Side-chain replacements in a nanobody against a Marinococcus glutaredoxin domain

The target was a glutaredoxin domain-containing protein from Marinococcus. The modelled binding site consisted mostly of loops, with smaller contributions from helix and strand.

Target sequence: MNYEVQIFTQPNCSSCAKVKGWFQENRISYIEKDIVNDPQANQEFGALNEKFVPITIITADDKRHQVVGPNLKKIKTIVTATGISGQSH

Starting nanobody (VHH) sequence: EVQLVESGGGLVQTGDSLRLSCAASGSLDDFFEMAWFRQAPGKQRELVARVYSDGNTYYADFAKVRFTISRDTAKQTVYLQMSSLRPEDTAVYYCAVADDDGPYWGQGTQVTVSS

The predicted pose of the binder on its target:
């Protein structure tokens, strides 16, 4: 299965820590995109037309899912529906 | 839908202090983030300060010393205390809050700092 999880974050973001923690607890790999310390991540974030973090992008089987904020219920629903499970990349 | 009403803007002199208020129509506990942004003529809207649901804060570099974001959950209100104002702080200031359905923005309040 082809999937990728990206999480846009910034320093001191407790909501970002909640989302990262959920993926870590479930052993699901993700790419952290720190919009303050990584200029490429900042540019990508600007293209989303969003102003708040975290933003979680889950791409599976050519479908893109975007979750605003620490909505762990929605994240879990997407992960379950797409069949993503805790395994190494 | 969440309604936000900013107040406290106006014309002030260099060196003055000003407190902006943002009253929310719902509970602040429903939001994972509350923030102030500003937009000067001809510039992009920029972050001033954020406060998260646990009270943790983040400030833009220009705001770290002179501005304080706070909230009063009993009054459903977010504040921006601004001190040592300069002409470069002249902008429309926007309150924003975010929940799982997306951000909500106020209409903005004008702050004008004369030299």
């Amino acid at each position: 299965m082809n999937y990728e999880v990206q999480i846009f974050t910034q320093p001191n973001c407790s909501s970002c820590a909640k989302v990262k923690g959920w993926f870590q607890e479930n052993r699901i790999s993700y790419i952290e995109k720190d919009i303050v310390n990584d200029p490429q991540a900042n540019q990508e974030f600007g293209a989303l037309n969003e102003k708040f973090v975290p933003i979680t992008i889950i791409t599976a089987d050519d479908k893109r899912h975007q979750v605003v904020g620490p909505n762990l219920k929605k994240i879990k629903t997407i992960v379950t529906a797409t069949g993503i499970s805790g395994q190494s990349h | 839908e969440v309604q936000l009403v900013e107040s406290g803007g106006g014309l002030v002199q260099t060196g003055d202090s000003l407190r902006l208020s943002c009253a929310a129509s719902g509970s602040l506990d429903d939001f994972f983030e509350m923030a102030w942004f500003r937009q000067a003529p001809g510039k992009q809207r920029e972050l001033v300060a954020r406060v998260y649901s646990d009270g943790n804060t983040y400030y833009a570099d220009f705001a770290k010393v002179r501005f304080t974001i706070s909230r009063d959950t009993a009054k459903q209100t977010v504040y921006l205390q601004m001190s040592s104002l300069r002409p470069e702080d002249t902008a429309v200031y926007y309150c924003a809050v975010a929940d799982d359905d997306g951000p909500y923005w106020g209409q903005g309040t004008q702050v004008t700092v004369s030299s």

All structures and binding effects described here were computed, and would need to be confirmed by experiment. Each design made one replacement in the baseline, the best binder up to that point, and was compared with it. Residues are numbered sequentially along each chain, without an antibody numbering scheme.

1. R50L, in CDR2, left predicted binding essentially unchanged. The binder's Arg50 had rested against target Gln10 and formed a hydrogen bond to the backbone of target Lys51. Leucine gave up that bond and only grazed Gln10. The contacts did not explain why this cost so little, and the baseline kept arginine.

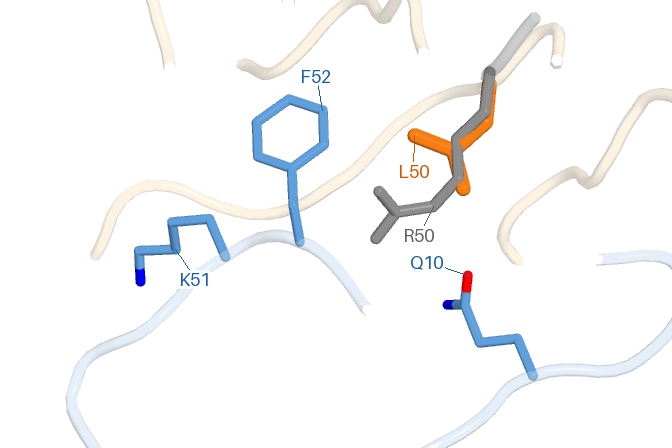
R50L with the old side chain in gray, the new one in orange, and target Gln10, Lys51 and Phe52 in blue. The close-ups each come from a single predicted structure, whose polar contacts are dashed; the text goes by what most predictions agree on, which may be fewer bonds.

2. With T57Y, also in CDR2, the design ranked about level with the baseline. Threonine and tyrosine both made only marginal contact with target Asn12, so the larger ring apparently found no additional surface to cover. Thr57 was retained.

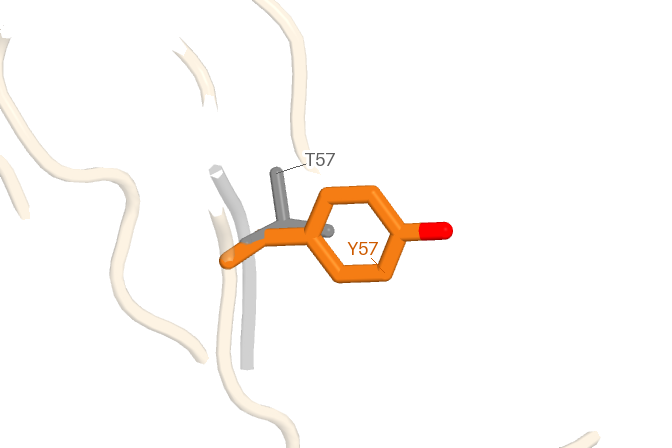
T57Y, with no target residue near enough to be drawn.

3. Y52F, in CDR2, improved predicted binding and was carried forward. The binder's Tyr52 had hydrogen-bonded to target Gln10 and lain against Cys13. Phenylalanine, lacking the hydroxyl, packed against target Gln10, Asn12 and Cys13. Elsewhere, binder Glu33 gained a hydrogen bond to the backbone of target Val53, while binder Asp54 and Tyr58 gained packing against target Ser14 and Gln10, respectively. Removing the hydroxyl may have let the ring and its neighbours settle more closely.

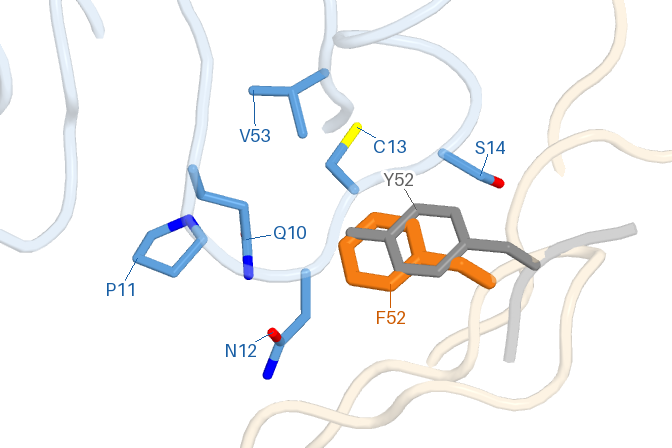
Y52F with target Gln10, Asn12, Cys13, Ser14 and Val53.

4. The E33P design, altered in CDR1, ranked far lower. The binder's Glu33 had lain against target Phe52 and bonded to the Val53 backbone, whereas the proline variant could not be placed reliably on the target. Proline has no polar side-chain group and restricts the backbone, and either property could have contributed.

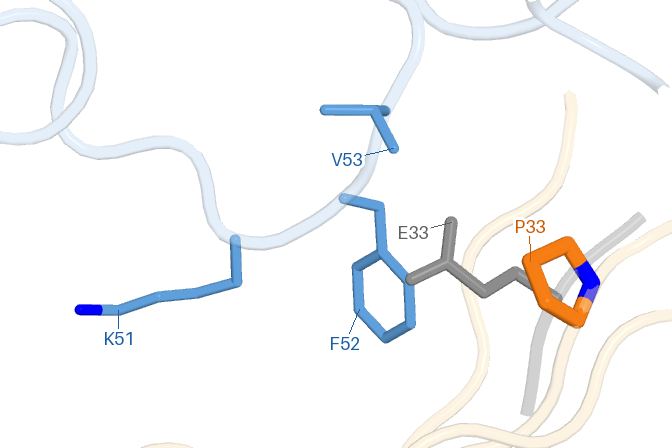
E33P laid onto the baseline pose, with target Lys51, Phe52 and Val53.

5. Predicted binding was reduced by A98V in CDR3. Valine contacted target Phe52 as alanine had, and binder Asp100 gained a backbone hydrogen bond to target Asn71. However, the bond between binder Glu33 and target Val53 was lost. The branched side chain may have been too bulky to preserve the fit around the target's ring.

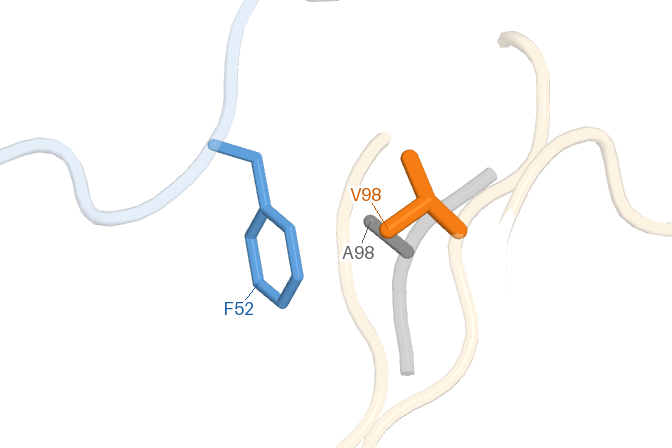
A98V beside target Phe52.

6. R50H greatly reduced predicted binding. In this baseline, binder Arg50 hydrogen-bonded to target Gln10 and the Lys51 backbone. The shorter histidine made neither bond and lay against target Phe52, and binder Glu33 lost its bond to target Val53. Since leucine had been tolerated in design 1, losing arginine was not a sufficient explanation. The histidine ring may have disturbed the fit, or arginine may have mattered more after Y52F.

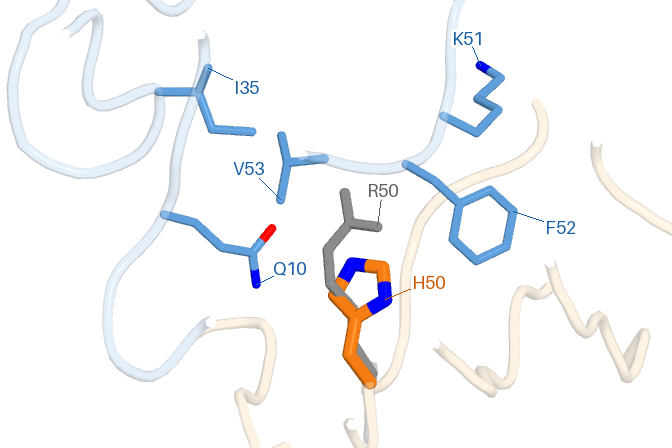
R50H with target Gln10, Ile35, Lys51, Phe52 and Val53.

7. Y58N, in CDR2, ranked lower than the baseline. The binder's Tyr58 had packed against target Gln10 and Val36, while asparagine merely brushed Gln10 and Pro11. The bond from binder Glu33 to target Val53 also disappeared. A small polar side chain probably could not cover the surface that the aromatic ring had reached.

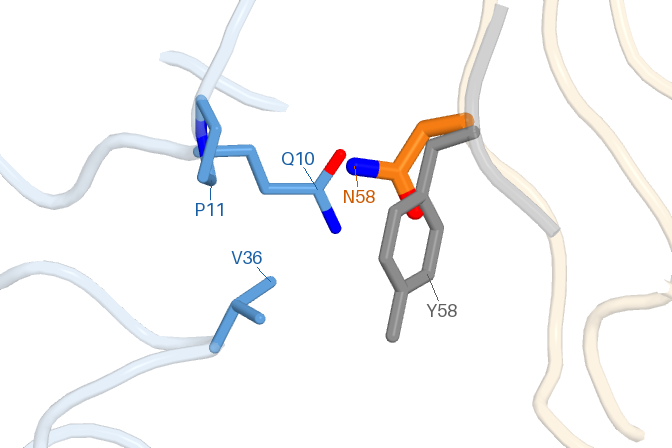
Y58N with target Gln10, Pro11 and Val36.

8. The CDR2 replacement N56F reduced predicted binding. The binder's Asn56 had sat against target Asn12, but phenylalanine, although larger, hardly reached it. A bulky nonpolar ring appeared poorly suited to this polar neighbour.

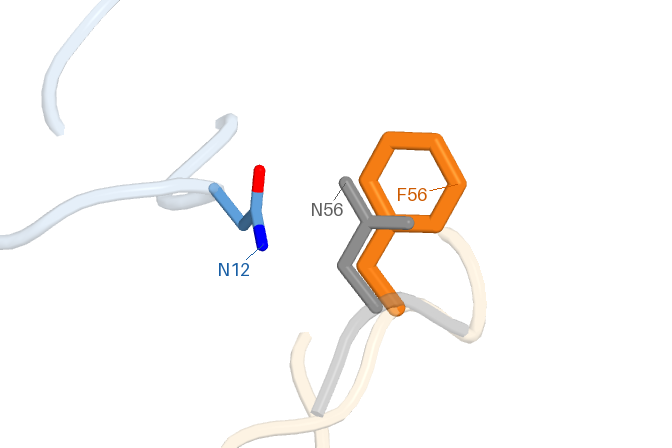
N56F beside target Asn12.

9. With E33L, predicted binding was sharply reduced. No dependable binding arrangement emerged to replace that of binder Glu33 against target Phe52 and Val53. Leucine can pack against an aromatic ring, but its side chain cannot form hydrogen bonds, which suggested that packing alone was insufficient here.

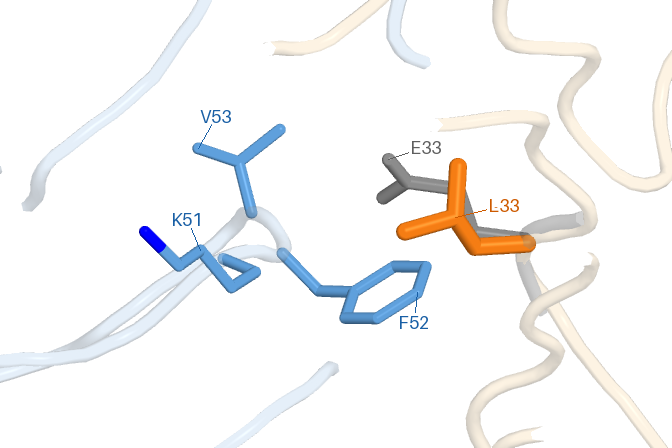
E33L superimposed on the baseline pose, with target Lys51, Phe52 and Val53.

10. E33M ranked far below the baseline, and its position on the target was uncertain. Methionine is flexible and close to glutamate in length, so it might have preserved the packing against target Phe52. The result again pointed to a need for a polar tip near the backbone of target Val53.

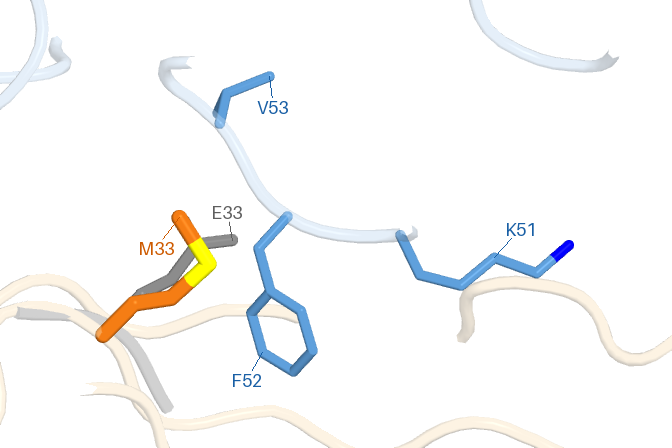
E33M with target Lys51, Phe52 and Val53.

11. N56H made no appreciable difference to predicted binding. Histidine maintained the contact that asparagine had made with target Asn12. Taken with design 8, this suggested that the position accepted a compact polar ring more readily than a larger nonpolar one. The baseline kept Asn56.

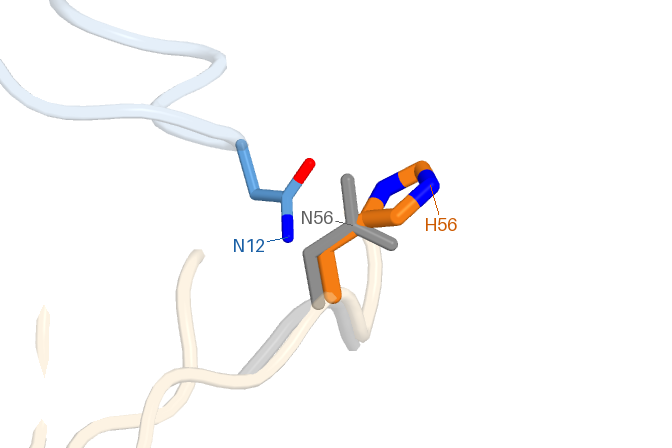
N56H beside target Asn12.

12. S53D, in CDR2, ranked higher and became the baseline. The binder's Ser53 had hydrogen-bonded to target Ser14. Aspartate bonded to both Ser14 and Ser15 and formed a salt bridge with Lys18, all in a target helix. A carboxylate suits such a cluster of hydroxyl donors beside a positive charge, and these gains probably outweighed the lost packing between binder Asn56 and target Asn12.

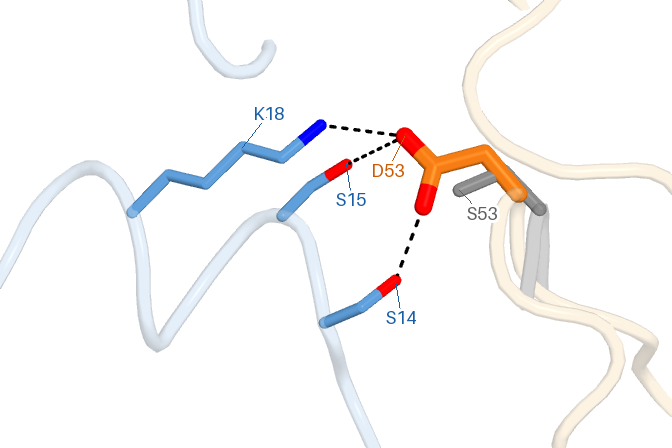
S53D with target Ser14, Ser15 and Lys18.

13. A large reduction in predicted binding followed E33Y. In the new baseline, binder Glu33 still lay against target Phe52, although it no longer showed the bond to Val53. The tyrosine variant gave no reliable model of the complex. Tyrosine can form hydrogen bonds, but its hydroxyl sits at the end of a rigid ring that was probably too large for this space.

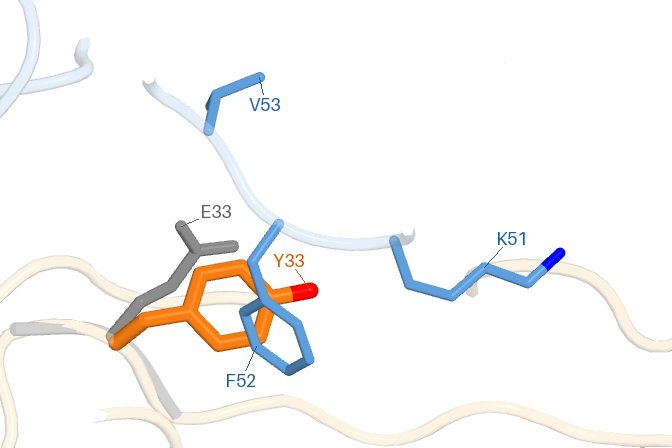
E33Y laid onto the baseline pose, with target Lys51, Phe52 and Val53.

14. The F52M design ranked much lower. The binder's Phe52 had covered target Gln10, Asn12 and Cys13, and with methionine the nanobody had no well-defined placement. Because both tyrosine and phenylalanine had supported an interface, a flat aromatic ring seemed to matter more than hydrophobicity alone.

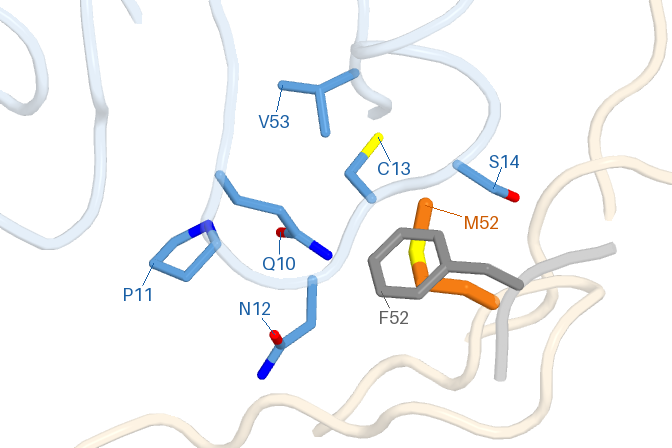
F52M with target Gln10, Asn12, Cys13, Ser14 and Val53.

15. Predicted binding was improved by E33Q, which entered the baseline. Glutamine kept glutamate's contact with target Phe52 and restored the hydrogen bond to the Val53 backbone, while binder Arg50 lost packing against target Gln10. Glutamine has nearly the same shape as glutamate, but is neutral and can donate as well as accept hydrogen bonds. It was plausibly easier to bury between an aromatic ring and the target backbone.

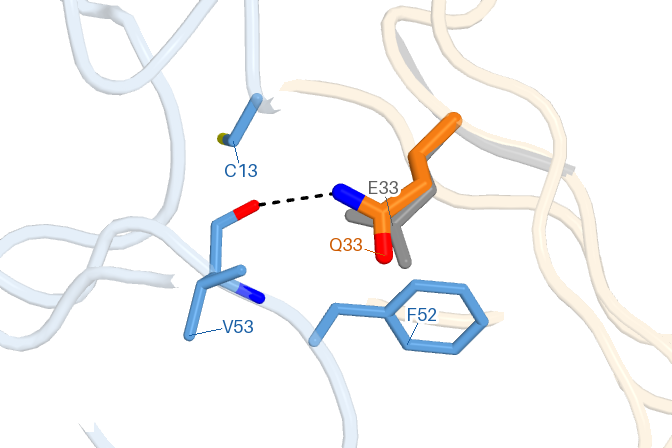
E33Q with target Cys13, Phe52 and Val53.

16. After D100Y, in CDR3, predicted binding was about the same. The binder's Asp100 had rested against target Asn71. Tyrosine kept that contact, packed against target Pro70 and hydrogen-bonded to its backbone. Binder Phe32 also reached target Val68, and binder Asp54 bonded to target Ser14. It was unclear why the added contacts brought no advantage, and Asp100 was retained.

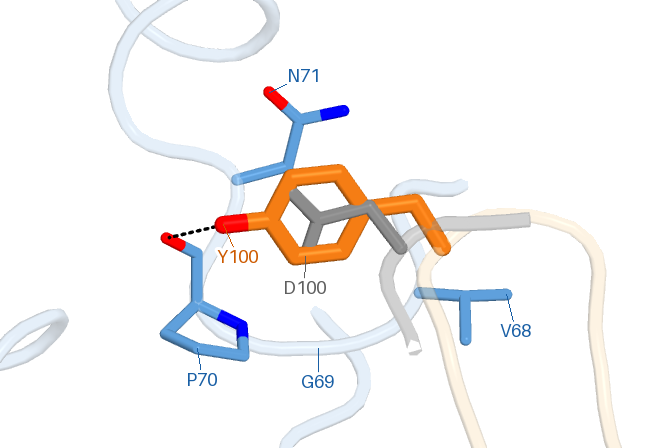
D100Y with target Val68, Gly69, Pro70 and Asn71.

The best overall was design 15, which carried E33Q/Y52F/S53D. It ranked far higher than the starting nanobody, and its interface was predicted with confidence.

Final sequence: EVQLVESGGGLVQTGDSLRLSCAASGSLDDFFQMAWFRQAPGKQRELVARVFDDGNTYYADFAKVRFTISRDTAKQTVYLQMSSLRPEDTAVYYCAVADDDGPYWGQGTQVTVSS

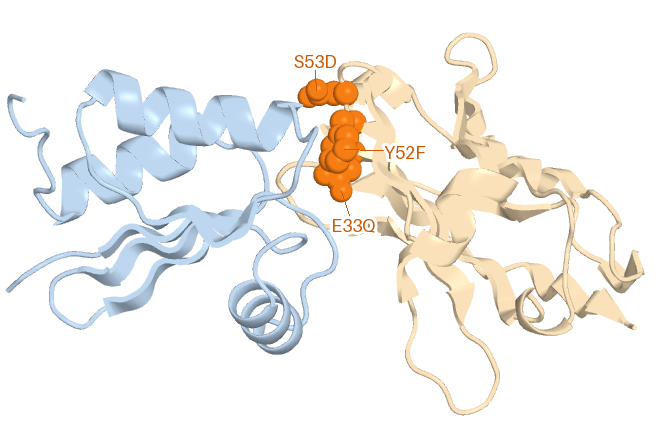
The final complex, with the target in pale blue, the binder in pale orange and the side chains that differ from the start as orange spheres.

The predictions favored three features in a binder for this target. The first was glutamine at binder position 33, lying against target Phe52 and bonding to the Val53 backbone. The second was phenylalanine at binder position 52, covering target Gln10, Asn12 and Cys13. The third was aspartate at binder position 53, engaging target Ser14, Ser15 and Lys18.

Around these, the predictions favored keeping binder Tyr58 against target Gln10 and Val36, and the small binder Ala98 against target Phe52. Binder Arg50 bonded to target Gln10 and the Lys51 backbone, although leucine was tolerated in the starting design. Binder Ala35, Phe37, Ala96, Pro103 and Trp105 surrounded target Lys51 and Phe52, and binder Phe32 met target Ser15, Gly69 and Pro70, but none of these binder positions was varied.

The choices to avoid in the binder, according to the predictions, were proline, leucine, methionine or tyrosine at 33, methionine at 52 and histidine at 50. Phenylalanine at 56, asparagine at 58 and valine at 98 were also disfavored, though less severely. Tyrosine at 57 or 100 brought no clear gain, and every predicted improvement came from a modest change to a side chain already touching the target.